# Fitting a nanobody to a Bacillaceae sulfurtransferase

This site poses a problem of mixed chemistry: aspartates and exposed backbone offer hydrogen bonds, while neighbouring tyrosines and aliphatic side chains offer nonpolar packing. A binder has to accommodate both. The target is a sulfurtransferase from Bacillaceae, and the binder is a nanobody. All structures and binding effects here are computed, not measured.

Target sequence: MNFFCGLAVIILFISIYRRYFPVMGVPRAQHNQANNSAVIVDVRDYTMSSNSPVEGSVDLPVAYLTRQFRDISEKQVHLIVSDKLERNLGVRILQHNGFTVVGYTCMK

Starting nanobody: EVQLVESGGGLVQAGGSLGLSCSASGLISSISYMGWYRQAPGKQREFVARIFSDGNTIYADTVKGRFTISRDNAKNTVYLQMNSLKPEDTAVYYCSSNLVGRGQYWGQGTLVTVSS

Backbone model:
């Protein structure tokens, strides 16, 4: 009985860990230093992005990203995020769908 | 040069209706999503509605059921039909469009005033 409870807890912990653990290999950088082949994608909430807009960005909140990533014109992406959760989710969604996330900028 | 031009703003009585439009002009390749925001005096700009290239729509909770966004891709034009207008809908309405490869552009805004 304790063996199966322990296994279930471990499986749940791995699932939570994968959701929240920082994604490896995506550097923090300024979005104005990204190469010209990368598109800037702003995954912040509409309130943040409309009141602190990033020039030239594609504005796709992380909540809608899985359904709307077709609006991203290039395969290389630089993210604008407001926190680590948005970063991790945005990177995972994009990488899962064939994009390369070359960096991110954290903005409030 | 790309320009977004809003039209259709004005004065309307509470309970009334008003249609806004926004046309993109200039050197344009294609437009992915289009949308509307609004800013009342002394307040931050707030999201109103967005329509994506596949026709999916998103609305702010404050306007669901009263406002309808639509687009005409051939004319690069987005529309906002506003019904059951309330005084709190009074704001400058801005259209926004994402140009593929170039990012999001904003219009100059059109004033909508709803009187009681």

Numbering is sequential along each chain, not an antibody scheme. Each trial mutates the baseline, the best design so far.

## Trial 1

Problem: True or false: G to E at position 103 is predicted to cost the binder some binding.

Solution: True, predicted binding falls. The binder's G103, in CDR3, only grazes the target's G56 and S57. Glutamate adds bulk and charge beside this loop, but with no reliable pose for the variant, the cause is uncertain.

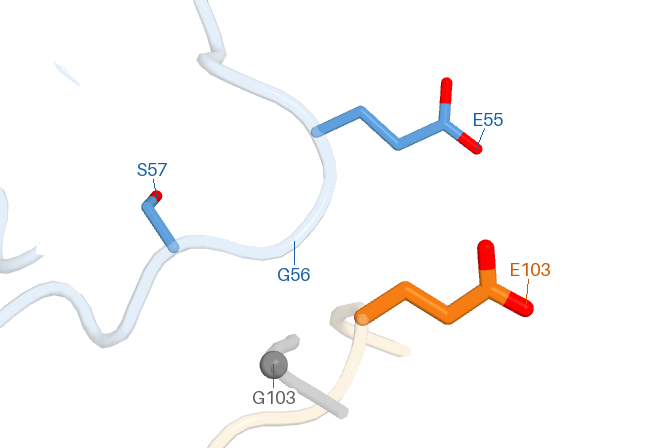
G to E at position 103 near the target's E55, G56 and S57, with the old side chain gray, the new one orange and target residues blue in all close-ups. These views use one predicted model apiece and draw its polar contacts as dashes; the text follows the consensus of the predictions, so the two can differ.

## Trial 2

Problem: Is S to N at position 32 expected to increase affinity?

Solution: No, a large decrease is expected. The binder's S32, in CDR1, rests against D71 on a target helix. The variant cannot be placed with confidence, and the larger amide may crowd the aspartate.

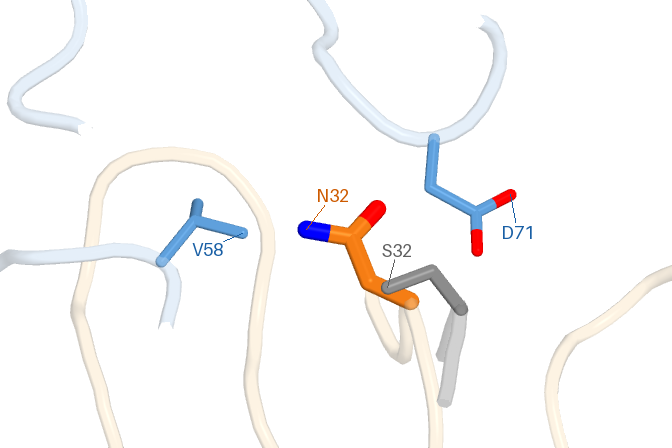
S to N at position 32, with the target's V58 and D71.

## Trial 3

Problem: Where does G to A at position 103 land relative to the baseline?

Solution: Below it, by prediction. Glycine's light touch on the target's G56 and S57 gives way to an uncertain pose. Alanine adds only a methyl group, so limited space or a need for glycine's backbone freedom may be responsible.

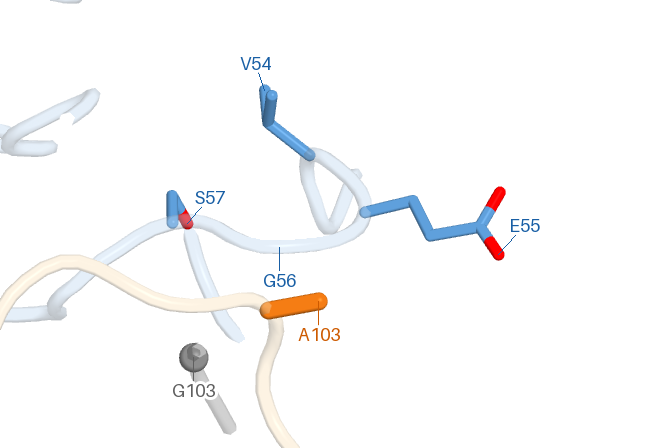
G to A at position 103, laid onto the baseline's pose, with the target's V54, E55, G56 and S57.

## Trial 4

Problem: Up, down or flat: how does G to K at position 103 affect predicted binding?

Solution: Down, again without a dependable pose. Acidic, neutral and basic replacements all fall short beside the target's G56 and S57, which suggests that glycine's size or flexibility matters more than charge.

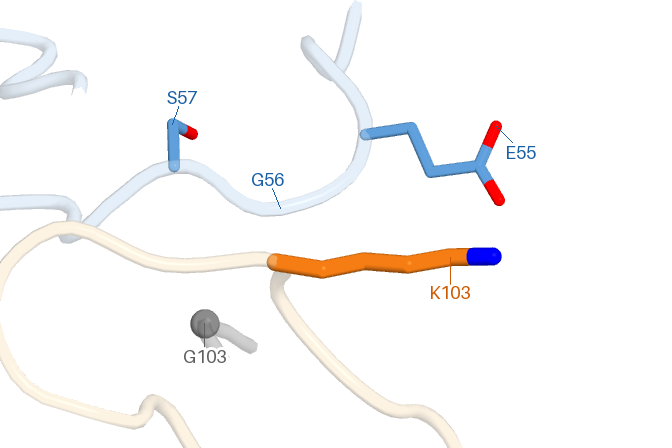
G to K at position 103, laid onto the baseline's pose, with the target's E55, G56 and S57.

## Trial 5

Problem: Is I to N at position 58 expected to keep, gain or lose binding?

Solution: It is expected to lose a great deal. The binder's I58, in CDR2, lies against the target's Y64. The variant's pose is unresolved, but a polar amide is plausibly a poor substitute for hydrocarbon against that ring.

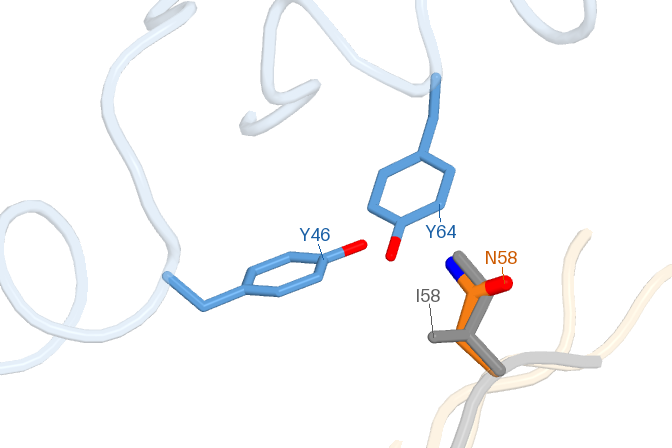
I to N at position 58, laid onto the baseline's pose, with the target's Y46 and Y64.

## Trial 6

Problem: Does I to L at position 58 hurt or help predicted binding?

Solution: It hurts badly, and no trustworthy pose emerges. Leucine matches isoleucine in size and nonpolar character but branches farther from the backbone. Packing on the target's Y64 therefore seems to depend on shape too.

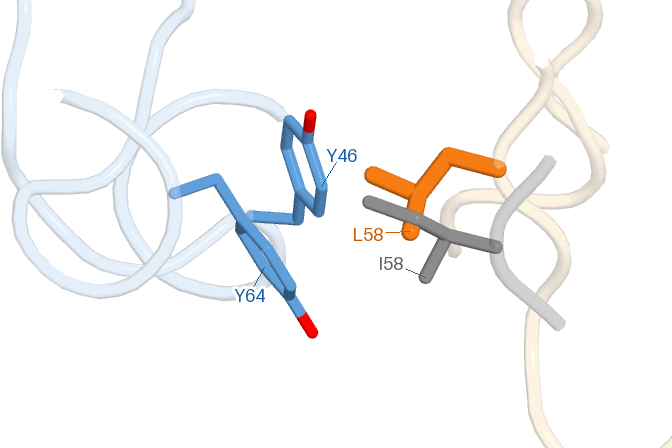
I to L at position 58, with the target's Y46 and Y64.

## Trial 7

Problem: True or false: N to K at position 56 is predicted to cost binding.

Solution: True, predicted binding drops. The binder's N56, in CDR2, brushes the target's Q68. Lysine might be repelled by the target's adjacent R67, though the variant's pose is too uncertain to tell.

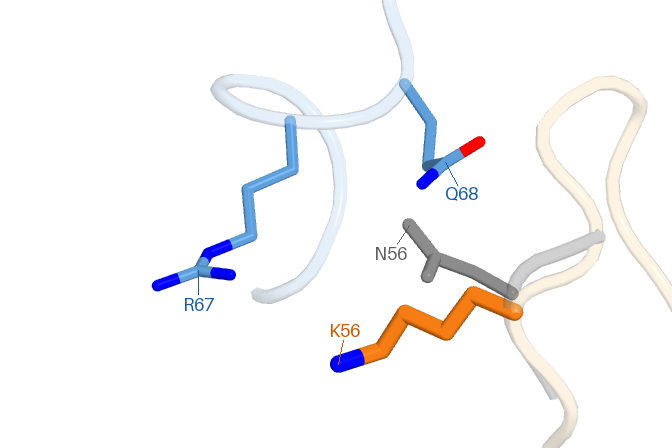
N to K at position 56, with the target's R67 and Q68.

## Trial 8

Problem: Is S to G at position 32 expected to increase affinity?

Solution: Yes, an increase is expected, and G32 joins the baseline. Serine packs on the target's D71, whereas glycine hardly meets it. The backbones of binder Y33 and S53 now hydrogen-bond to D71, and binder D54 bonds to target Q68.

In exchange, binder Y33 and Y37 stop packing on target D59 and S50, respectively, and binder R45 loses its backbone bond to target N51. Removing the side chain may let the loops settle around D71, consistent with the setback from asparagine.

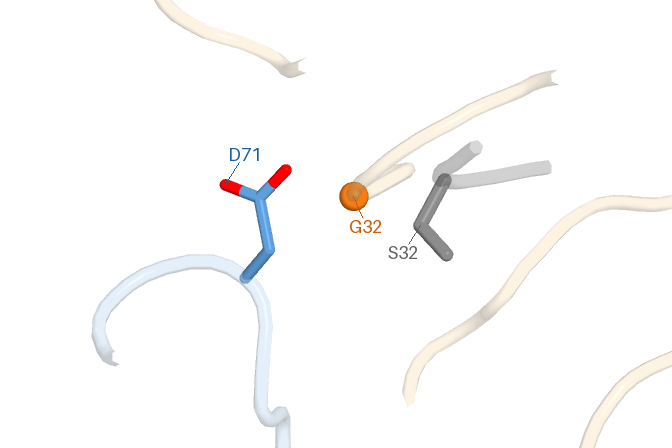
S to G at position 32, with the target's D71.

## Trial 9

Problem: Where does I to Y at position 58 land relative to the baseline?

Solution: Far below it, by prediction. In this baseline, the binder's I58 touches both Y46 and Y64 of the target. Another ring may fit poorly there, but the model offers no firm pose.

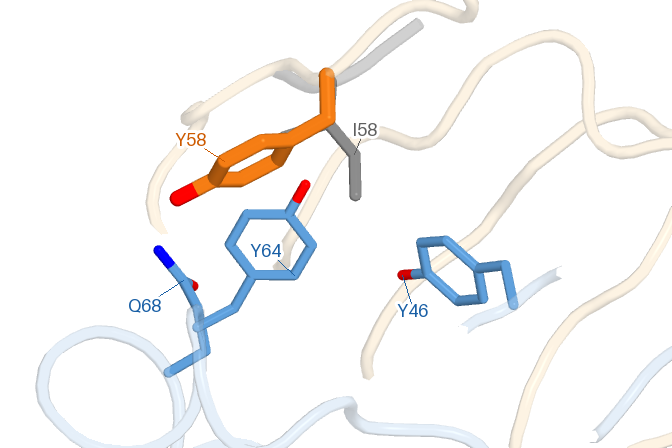
I to Y at position 58, with the target's Y46, Y64 and Q68.

## Trial 10

Problem: Up, down or flat: how does Q to K at position 104 affect predicted binding?

Solution: Sharply down. The binder's Q104, in CDR3, hydrogen-bonds to both the backbone and side chain of the target's D59. Lysine could pair with the acid, but cannot both donate and accept bonds as an amide does. That explanation is tentative, since the variant has no reliable pose.

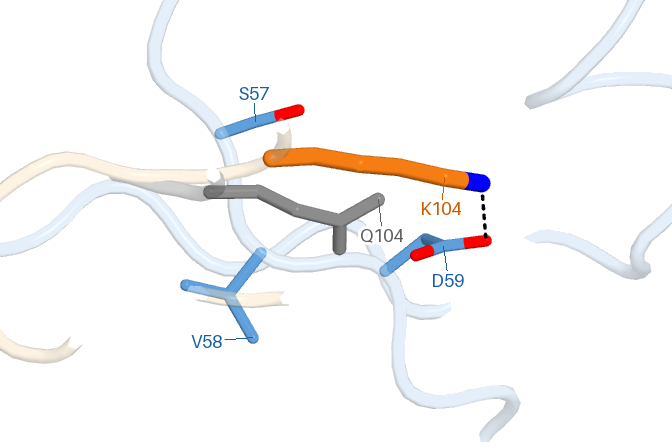
Q to K at position 104, with the target's S57, V58 and D59.

## Trial 11

Problem: Is Y to I at position 33 expected to keep, gain or lose binding?

Solution: It is expected to lose binding. The binder's Y33, in CDR1, packs on target V58 and D71, bonds to the D59 backbone, and bonds through its own backbone to D71. Isoleucine keeps only the D71 packing, perhaps for lack of reach.

Binder Y37 and R45 regain their contacts with target S50 and N51. However, binder Y37, N56 and N98 lose contacts with target D59, R67 and D71, respectively.

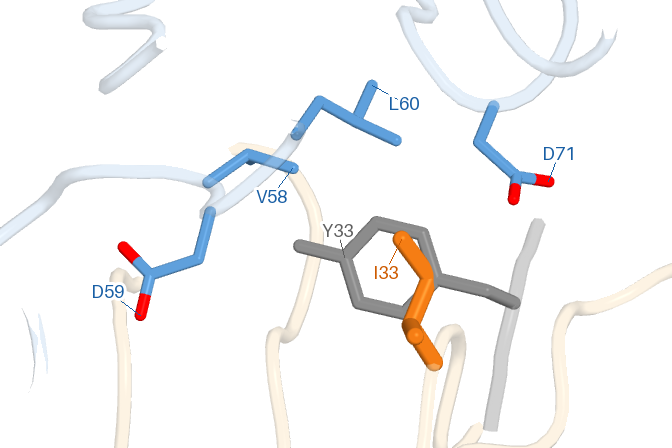
Y to I at position 33, with the target's V58, D59, L60 and D71.

## Trial 12

Problem: Does Y to F at position 33 hurt or help predicted binding?

Solution: It helps greatly, and F33 is carried forward. Phenylalanine preserves the packing on target V58 and D71 and the backbone bond to D71, giving up only the bond to the D59 backbone. The ring appears to be the useful part, while the hydroxyl may cost more to strip of water than its bond repays.

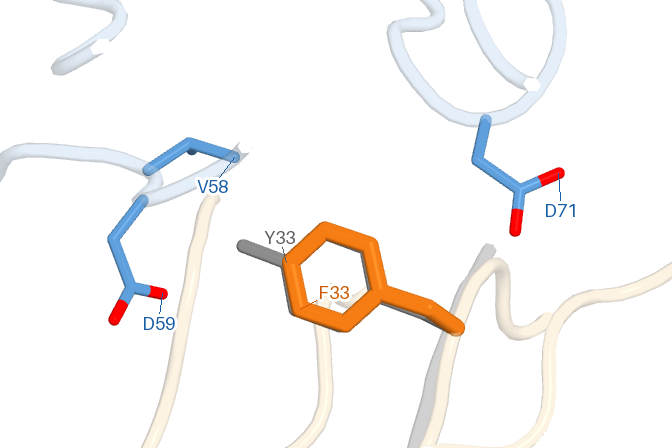
Y to F at position 33, with the target's V58, D59 and D71.

## Trial 13

Problem: True or false: with F33 in place, I to Y at position 58 is predicted to cost binding.

Solution: True, the predicted loss is again large. Tyrosine touches target Y64 but loses isoleucine's contact with Y46. Binder Q44 also loses its bond to target N51, and binder N56 leaves target R67, suggesting that the ring shifts the wider fit.

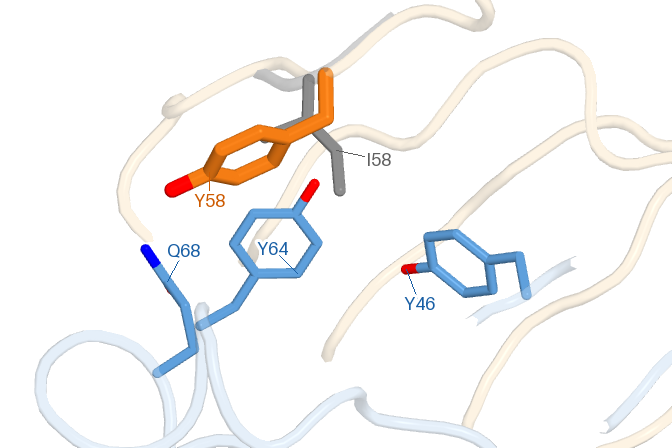
I to Y at position 58, with the target's Y46, Y64 and Q68.

## Trial 14

Problem: Is I to H at position 58 expected to increase affinity?

Solution: No, a decrease is expected. Histidine likewise keeps the contact with target Y64 and drops Y46. Its smaller ring may be less disruptive than tyrosine's, but isoleucine's shape still seems the best match.

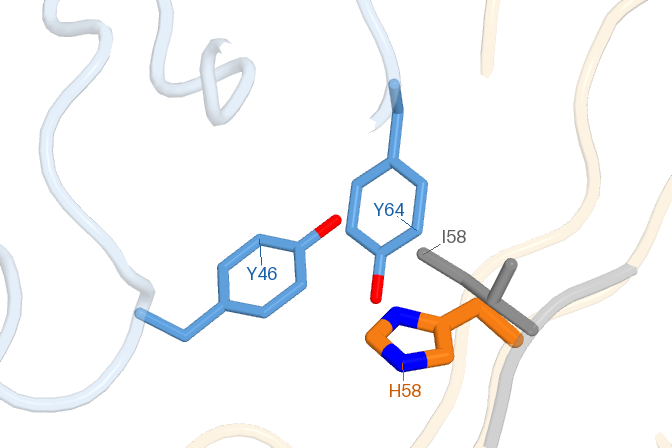
I to H at position 58, with the target's Y46 and Y64.

## Trial 15

Problem: Where does F to L at position 33 land relative to the baseline?

Solution: Far below it, by prediction. Leucine still packs on target D71 but loses the backbone bond to it and the contact with V58. Binder Q44, R50 and F52 also lose contacts with target N51, the D59 backbone and D71, respectively. As with isoleucine, an aliphatic chain apparently cannot span what the ring does.

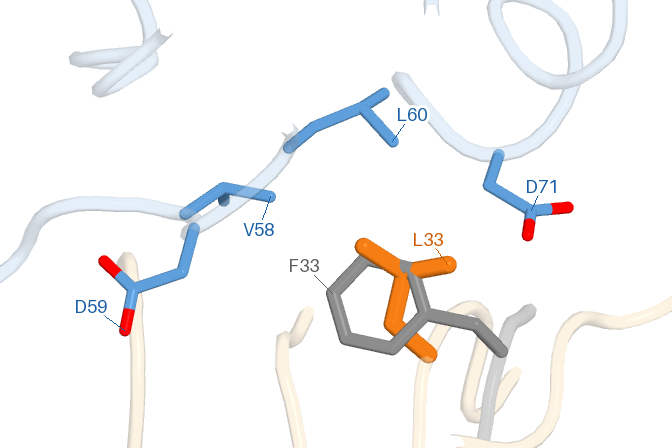
F to L at position 33, with the target's V58, D59, L60 and D71.

## Trial 16

Problem: Up, down or flat: how does R to V at position 50 affect predicted binding?

Solution: Up, and V50 is kept. The binder's R50, in CDR2, packs on and hydrogen-bonds to target Y46, bonds to the D59 backbone and forms a salt bridge with D59. Valine merely skims Y46. Binder F33 also loses its backbone bond to target D71, while binder Q44 and I58 lose contacts with target N51 and Y46.

Meanwhile, binder R102 gains a salt bridge with target E74, packing on S37 and a bond to the N36 backbone. These gains, or relief from burying arginine, may outweigh the losses, though the contacts alone do not settle it.

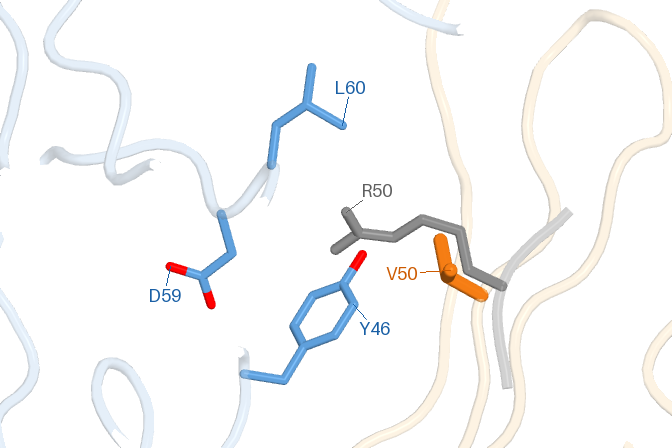
R to V at position 50, with the target's Y46, D59 and L60.

## What the target wants

The best design combines G32, F33 and V50. It is predicted to bind far better than the start, with a confidently modelled interface.

Final nanobody: EVQLVESGGGLVQAGGSLGLSCSASGLISSIGFMGWYRQAPGKQREFVAVIFSDGNTIYADTVKGRFTISRDNAKNTVYLQMNSLKPEDTAVYYCSSNLVGRGQYWGQGTLVTVSS

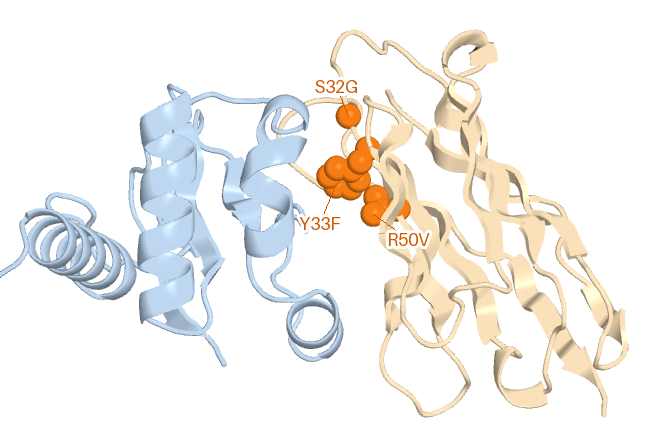
The final complex, with the target pale blue, the binder pale orange and side chains that differ from the start as orange spheres.

The predictions favor surrounding the target's D71 with packing from binder I31 and F52 and hydrogen bonds from S53 and N98, with glycine at position 32. Nonpolar contacts come from binder F33 on target V58, F47 on Y46, F52 on L60 and I58 on Y64. Polar contacts join binder Y37 and Q104 to target D59, D54 to R67 and Q68, and R102 to E74.

Among the tested binder positions, the predictions favor a ring without a hydroxyl at 33, isoleucine at 58, glycine at 103, glutamine at 104 and valine over arginine at 50. They disfavor asparagine at 32, isoleucine or leucine at 33, lysine at 56 or 104, and every replacement tried at 58 and 103. Here, fit appears to matter more than keeping any one hydrogen bond or salt bridge.